Engineer: The target is a CoA-binding domain-containing protein: MPVETDAAIRDILEDETIAVVGCSSTPGKAAHDVPSYLLGQGYEIVPVNPFADEVFGRETVDSLADVEDEIDVVCVFRPSEEVQGIVGDALERDDVDSIWTQLGIRDDEAVARAEANGRAVVQDRCMKVEHRRLIA

The starting minibinder is: VNNAETFKALGLSGEQAFDYVLKNVQAYAQLYKDTGDEKYLTLAREDISSFVSDIRAAGVDMSDAELFDAQMELMDEFLKVPDADQ

Predicted complex (target, then binder):
């Protein structure tokens, strides 16, 4: 079952490093503004986007496999149909503790797969909204 | 509220269904601004969260790319509201 309690969500939001898959360089887009908010709150943001060169003064990485940084949380701003592949990429890493899909992004089978392999999942929630509600 | 039933009953196109939900999100944001009641943020979030499944359940013709773009536009609108009133 995806994470739904405030305590469990708060525990995930106390992590430090978030890889943002589908991170946008365009101000005004949620896929930019949510990670921009989190960066301003002290998180390390690793932008993952094969179609952009640089976000937040940092070169983007094409895939999770190419990320050299430790990753605590994988944040997903990609279509629900891509979630299963993103989960697969996250599961190939040992450091990813949780996967977070943004509002409207859902794949119950991908969530079950991630949880069966020991990773926590927050599905269908905005990290900025939850951070403001539970942390800030 | 089950937006899928509304889309089907009114025979809305993808563009019309998107516009319907966008207007609901904007109305909930205004109600939140006017009242301070967080239930309106919850209602807006629920409409955004269910948009893709509502479109599919109603049989509205939208491609996966169009659905994702529309959903992100709804989320863009949702995130603007507190700043627009400041």
């Amino acid at each position: 079952m995806p994470v739904e309690t405030d305590a469990a969500i708060r525990d995930i939001l106390e992590d430090e490093t978030i890889a943002v898959v589908g991170c946008s360089s365009t101000p005004g887009k949620a896929a930019h503004d949510v990670p921009s908010y989190l960066l301003g709150q002290g998180y390390e943001i690793v932008p993952v986007n094969p179609f952009a060169d640089e976000v937040f003064g940092r070169e983007t990485v094409d895939s999770l496999a190419d990320v050299e940084d430790e990753i605590d949380v994988v944040c997903v701003f990609r279509p629900s149909e891509e979630v299963q592949g993103i989960v697969g990429d996250a599961l190939e890493r040992d450091d990813v503790d949780s996967i977070w899909t943004q509002l409207g992004i859902r794949d119950d089978e991908a969530v079950a797969r991630a949880e069966a392999n020991g990773r926590a999942v927050v599905q269908d929630r905005c990290m900025k909204v939850e951070h403001r509600r539970l942390i800030a | 509220v089950n937006n899928a039933e509304t889309f089907k009953a009114l025979g809305l196109s993808g563009e019309q269904a998107f516009d319907y939900v966008l207007k609901n999100v904007q109305a909930y944001a205004q109600l939140y601004k006017d009242t301070g009641d967080e239930k309106y943020l919850t209602l807006a979030r629920e409409d955004i969260s269910s948009f893709v499944s509502d479109i599919r359940a109603a049989g509205v013709d939208m491609s996966d790319a169009e659905l994702f773009d529309a959903q992100m536009e709804l989320m863009d609108e949702f995130l603007k509201v507190p700043d627009a009133d400041q």

Analyst: All structures and binding effects here are inferred by computation rather than observed.

Engineer: How does changing the binder's Arg45 to Gly and Phe68 to Glu alter recognition of the target?

Analyst: Predicted recognition worsens greatly. Originally, Arg45 in helix 3 lies against the target's Leu103, and Phe68 in helix 4 covers the target loop of Phe77, Arg78 and Pro79. The variant cannot be placed reliably. Both substitutions remove nonpolar surface, so either could be responsible.

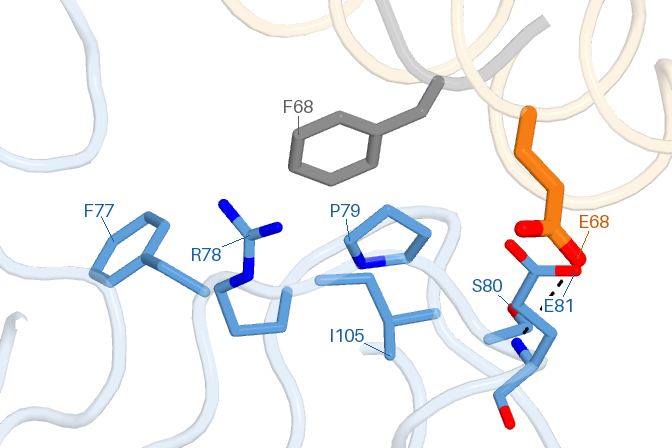
Binder Phe68 to Glu, with the old side chain gray, the new one orange, and target residues including Phe77, Arg78 and Pro79 blue. Here and below, any dashes link polar atoms that lie close in one sampled model; only those that persist from model to model count as bonds in the text.

Engineer: What verdict would you give Phe68 to Leu alone?

Analyst: Very unfavourable; predicted binding drops sharply. With the ring gone from the target loop, no dependable binding arrangement emerges. Leucine is also hydrophobic, which suggests that the ring's size or flat shape matters. The starting sequence remains the working design.

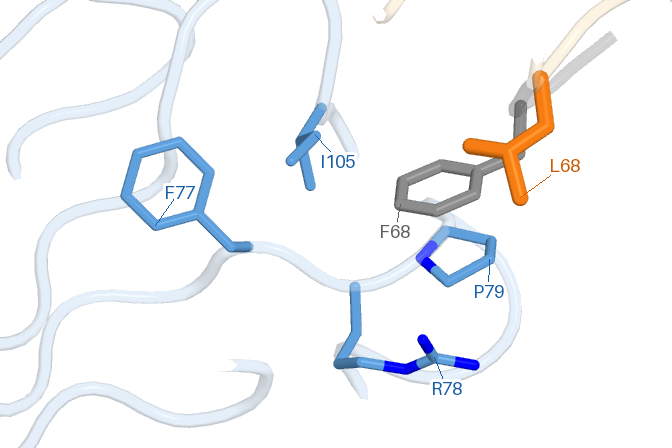
Binder Phe68 to Leu, with target Phe77, Arg78, Pro79 and Ile105.

Engineer: Is Ile48 to Leu with Phe78 to Ile affinity-enhancing, affinity-reducing or affinity-neutral?

Analyst: Affinity-reducing, by prediction. Binder Ile48 rests on target Leu103, and binder Phe78 on target Val129. Afterwards the binder sits differently: its Leu48 grazes target Pro79, and its Ile78 has no consistent partner. The original shapes may help seat the helices, though their effects cannot be separated.

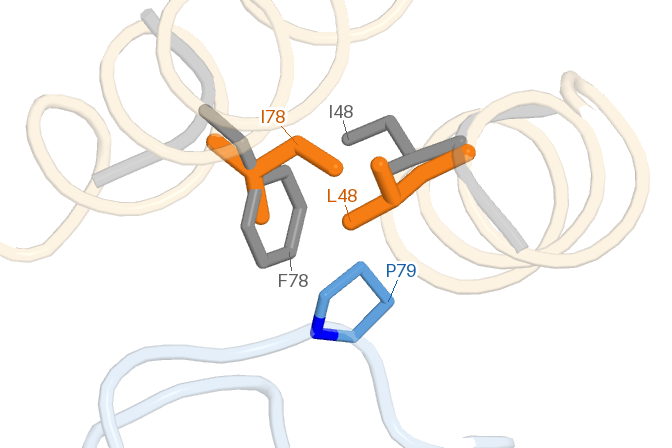
Binder Ile48 to Leu and Phe78 to Ile, with target Pro79 and the old binder overlaid on the new pose.

Engineer: Does Pro82 to Leu hurt binding?

Analyst: No, it is predicted to help. The proline, late in helix 4, has no lasting contact, whereas leucine brushes target Val129 and Arg132. Binder Glu38 gains a salt bridge to target Arg133, binder Leu41 meets target Val129, and binder Asp64 no longer sits near the like-charged target Glu81. The binder's Phe68 loses target Phe77, and its Phe78 loosens from target Val129. Replacing proline may let the helix form more regularly and settle differently. Leu82 joins the working design.

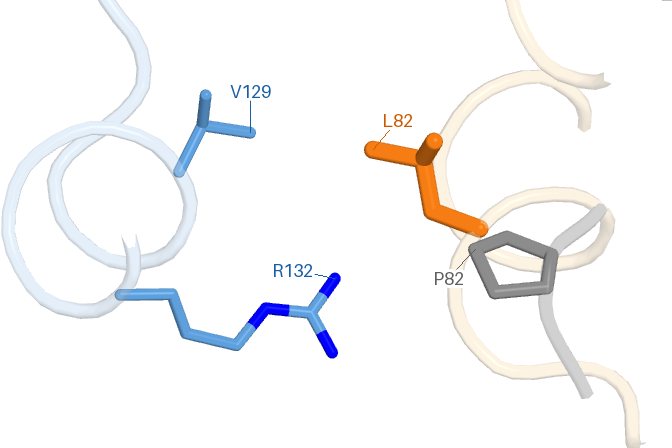
Binder Pro82 to Leu, with target Val129 and Arg132.

Engineer: Tell me if Phe68 to Tyr with Leu79 to Val compromises binding.

Analyst: Yes, modelled binding is compromised. Binder position 68 trades its seat on target Arg78 and Pro79 for a glancing contact with target Glu81. Binder Leu79 nestles against target Ala30 and Cys126, which the shorter valine scarcely reaches. The added hydroxyl, the lost reach or both could be responsible.

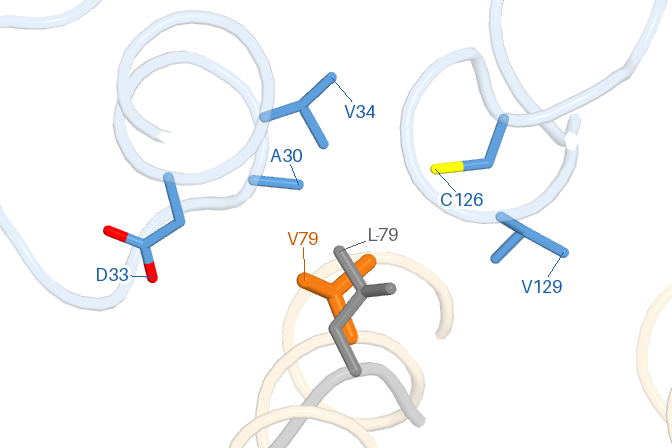
Binder Leu79 to Val, with target residues including Ala30 and Cys126.

Engineer: How does Met75 to Lys alter recognition?

Analyst: Computed recognition worsens. Met75, in helix 4, lies among the target's Ala30, Phe77, Gln102, Leu103 and Cys126. Lysine keeps most of these neighbours and hydrogen-bonds to Gln102, but loses Cys126. Placing a charge in such nonpolar surroundings probably costs more than the bond returns.

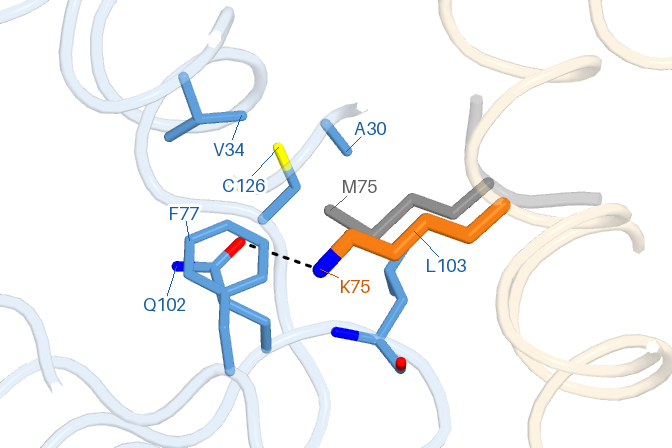
Binder Met75 to Lys, with target residues including Ala30, Phe77, Gln102 and Leu103.

Engineer: What is your verdict on Leu79 to Ala?

Analyst: Strongly unfavourable; expected binding falls a long way. Leucine fills the space beside target Ala30 and Cys126, and with alanine the binder's placement becomes uncertain. A methyl group is probably too small to cover this patch.

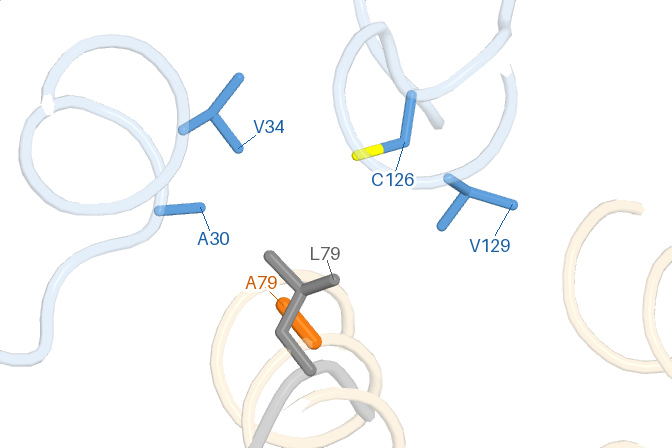
Binder Leu79 to Ala, with target Ala30, Val34, Cys126 and Val129.

Engineer: How would you categorise Phe78 to Tyr with Leu79 to Phe?

Analyst: As strongly affinity-reducing in the prediction. Binder position 78 only skims target Val129 with either ring. Phe79 leaves the target's Ala30 and lies against its Val34, Cys126, Lys128 and Val129. Meanwhile the binder loses Glu38's salt bridge, Leu41's contact with target Val129 and Lys80's with target Gly28. The extra bulk may displace other parts of the interface, though neither substitution is isolated.

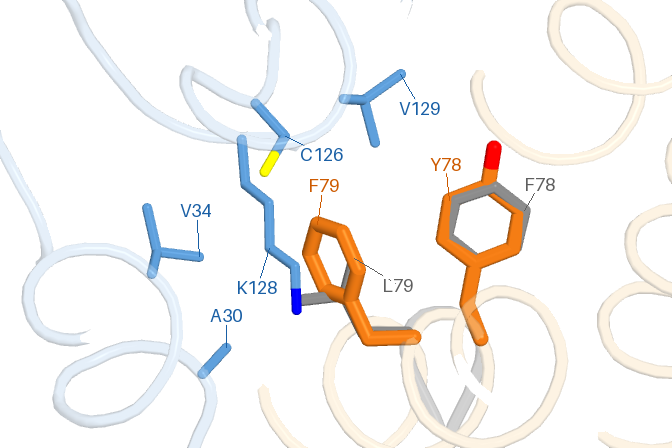
Binder Leu79 to Phe and Phe78 to Tyr, with target Ala30, Val34, Cys126, Lys128 and Val129.

Engineer: Does Met75 to Gln hurt binding?

Analyst: No, predicted binding improves. Glutamine stays against the target's Ala30 and Leu103, gives up its Phe77 and Cys126, and hydrogen-bonds to its Gln102. Lysine also makes that bond, so the advantage may lie in making it without a charge. The gain comes despite binder Glu38 approaching the like-charged target Asp6. Gln75 enters the working design.

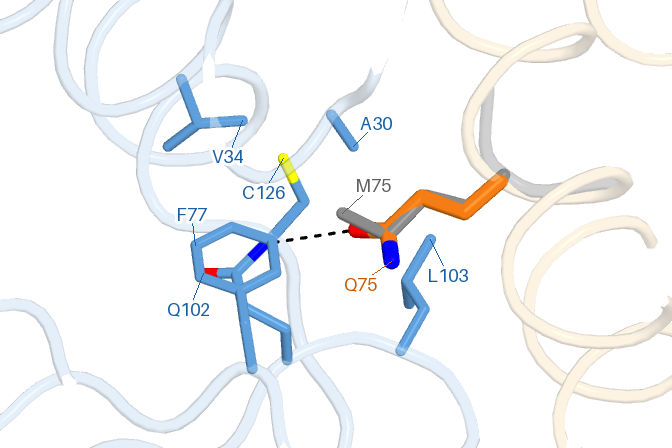
Binder Met75 to Gln, with target residues including Ala30, Gln102 and Leu103.

Engineer: Tell me if Asp85 to Asn compromises binding.

Analyst: No, computed binding is essentially intact. Neither residue engages the target from this binder loop. Binder Glu38 is no longer close to target Asp6, but that brings no evident benefit, and the working design keeps Asp85.

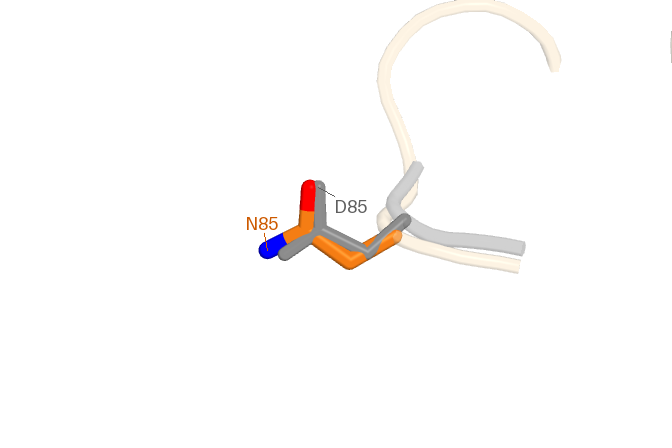
Binder Asp85 to Asn, with no target residue close enough to draw.

Engineer: How does Phe68 to Leu with Lys80 to Arg alter recognition?

Analyst: Predicted recognition is far worse. Binder Leu68 keeps target Pro79 but loses target Arg78, and binder Arg80 fails to hold lysine's contact with target Gly28. Leu68 alone is very damaging in the earlier step, so it could account for much of this.

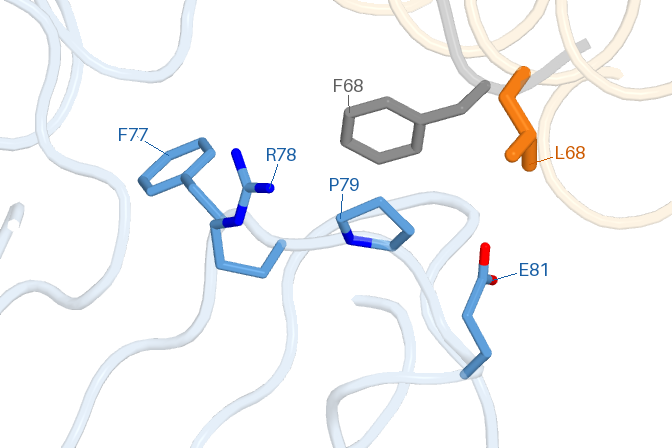
Binder Phe68 to Leu, with target Phe77, Arg78, Pro79 and Glu81.

Engineer: What verdict does Ala65 to Ser get?

Analyst: Neutral; modelled binding is about flat. This helix 4 position has no regular target partner before or after, so the hydroxyl appears to add nothing. Alanine stays.

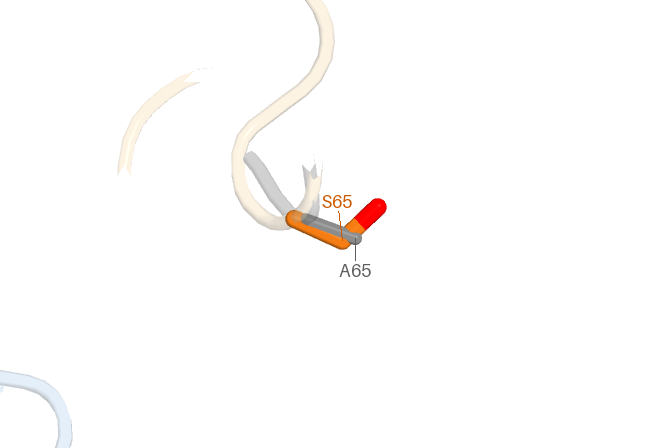
Binder Ala65 to Ser, with no target residue near enough to show.

Engineer: Categorise Gln71 to Tyr with Gln75 to Tyr.

Analyst: The pair is predicted to be affinity-reducing. Binder Tyr71 keeps target Gly104 and adds contact with target Leu103, including a backbone hydrogen bond. Binder Tyr75 retains the bond to the target's Gln102 and also reaches its Phe77 and Cys126. However, binder Leu79 loses target Cys126, and binder Arg45 no longer rests on target Arg125. The contacts don't clearly explain the decline, though two large rings may crowd the site.

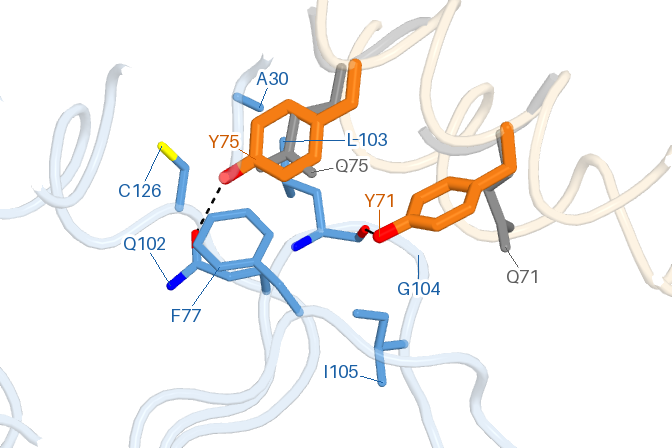
Binder Gln75 to Tyr and Gln71 to Tyr, with target residues including Gln102, Leu103 and Gly104.

Engineer: Does Glu38 to Gln with Phe78 to Gly hurt binding?

Analyst: Yes, it badly hurts expected binding. In the working design, Glu38 forms a salt bridge with target Arg133, and Phe78 leans on target Leu103. The variant has no trustworthy placement. Glutamine removes the charge, while glycine removes a ring and may destabilise helix 4; either could contribute.

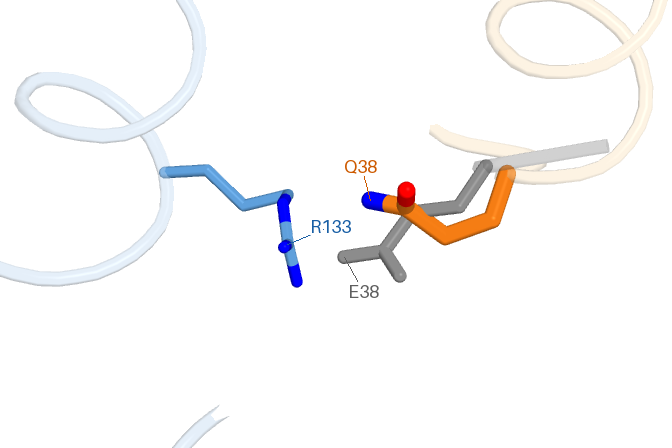
Binder Glu38 to Gln, with target Arg133.

Engineer: Tell me whether Glu77 to Gln compromises binding.

Analyst: No, predicted binding stays about the same. Neither side chain holds on to the target from this helix 4 position. A salt bridge appears between binder Glu73 and target Lys29 without a clear gain, and the substitution is not kept.

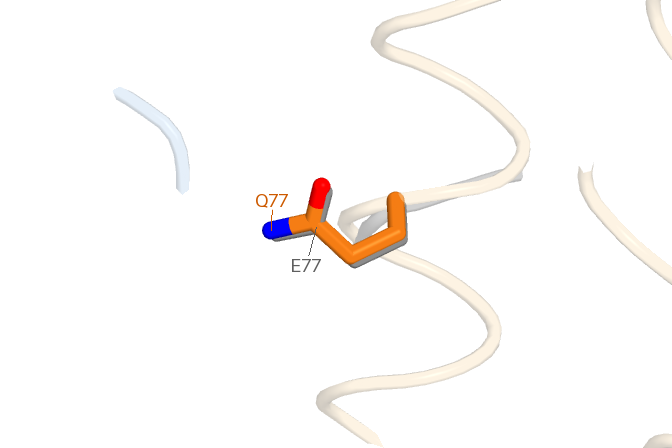
Binder Glu77 to Gln, with no target residue within drawing range.

Engineer: How does Arg45 to Met with Asp85 to Asn alter recognition?

Analyst: Modelled recognition improves. Binder Arg45 touches target Leu103 but also lies against the positively charged target Arg125. Methionine keeps Leu103, adds target Val129 and removes that like-charge pairing. Binder Phe78 shifts from Leu103 to Val129, while binder Glu38 loses both its salt bridge and its proximity to target Asp6. Binder Asn85 has no stable contact and is neutral alone, so Met45 probably supplies the gain. Both enter the working design.

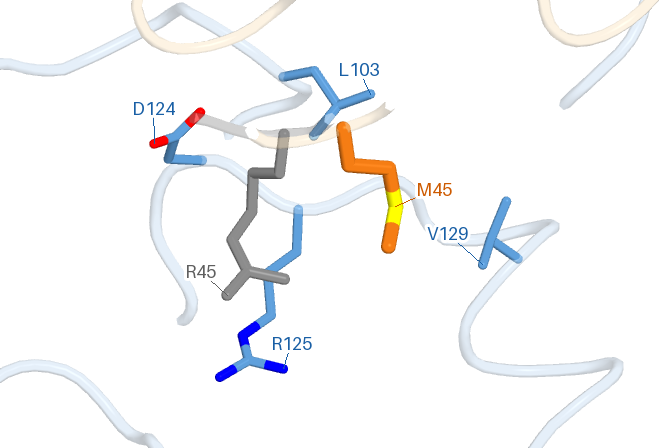
Binder Arg45 to Met, with target Leu103, Asp124, Arg125 and Val129.

Engineer: What verdict would you give Val60 to Ile?

Analyst: Neutral; computed binding hardly moves. This binder loop position makes no sustained target contact with either side chain, so the extra carbon seems unimportant. Valine stays.

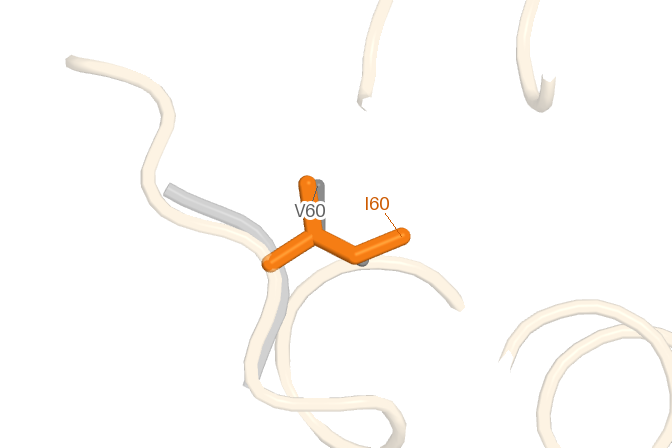
Binder Val60 to Ile, with no target residue close enough to appear.

Engineer: How would you categorise Phe68 to Ala?

Analyst: As strongly affinity-reducing, by prediction. Alanine still meets target Pro79 but loses target Arg78, and binder Phe78's renewed contact with target Leu103 does not compensate. This again suggests that the target loop needs a broad ring against it.

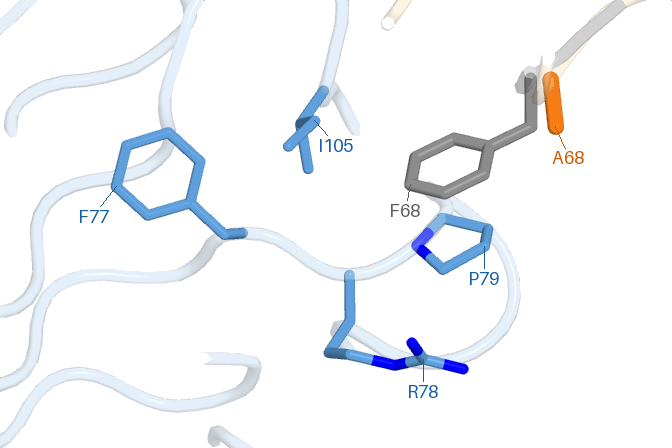
Binder Phe68 to Ala, with target Phe77, Arg78, Pro79 and Ile105.

Engineer: Which design is best overall?

Analyst: The one carrying Arg45 to Met, Met75 to Gln, Pro82 to Leu and Asp85 to Asn. It is predicted to bind far better than the start, with a confidently modelled interface.

Its sequence is: VNNAETFKALGLSGEQAFDYVLKNVQAYAQLYKDTGDEKYLTLAMEDISSFVSDIRAAGVDMSDAELFDAQMELQDEFLKVLDANQ

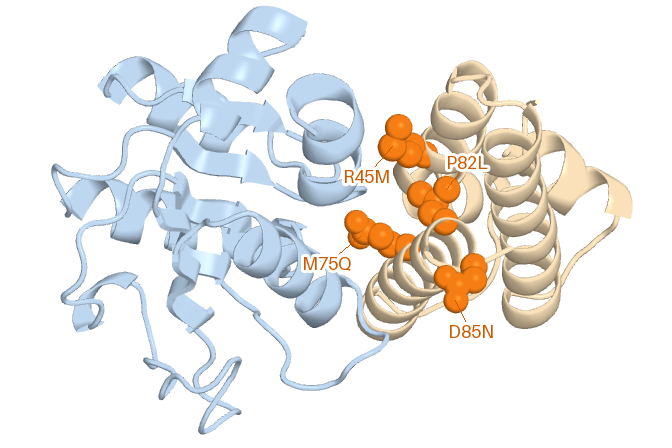
The whole final complex, with the target pale blue, the binder pale orange and side chains that differ from the start as orange spheres.

Engineer: What does this target want from a binder?

Analyst: The predictions favour closely fitted nonpolar side chains on helices 3 and 4. The clearest cases are Phe68 against target Arg78 and Pro79, and Leu79 against target Ala30. Binder Met45, Ile48 and Phe78 cover the target's Leu103 and Val129. At binder position 75, glutamine is favoured as a neutral hydrogen-bond partner for target Gln102, and at 82, helix-friendly leucine is preferred to proline.

Polar contacts surround these in the model, although no step tests them directly: binder Ser49 with target Asp124, binder Asp76 with target Lys29, and binder Asp83 with target Lys128 and Arg132.

The predictions argue against shrinking binder residues 68 or 79, and against positive charge at 75 and probably 45. Larger aromatics at 68, 71, 75, 78 and 79, and smaller residues at 78, also fare poorly, though they appear only in paired substitutions. Conservative changes at positions that don't engage the target make little predicted difference.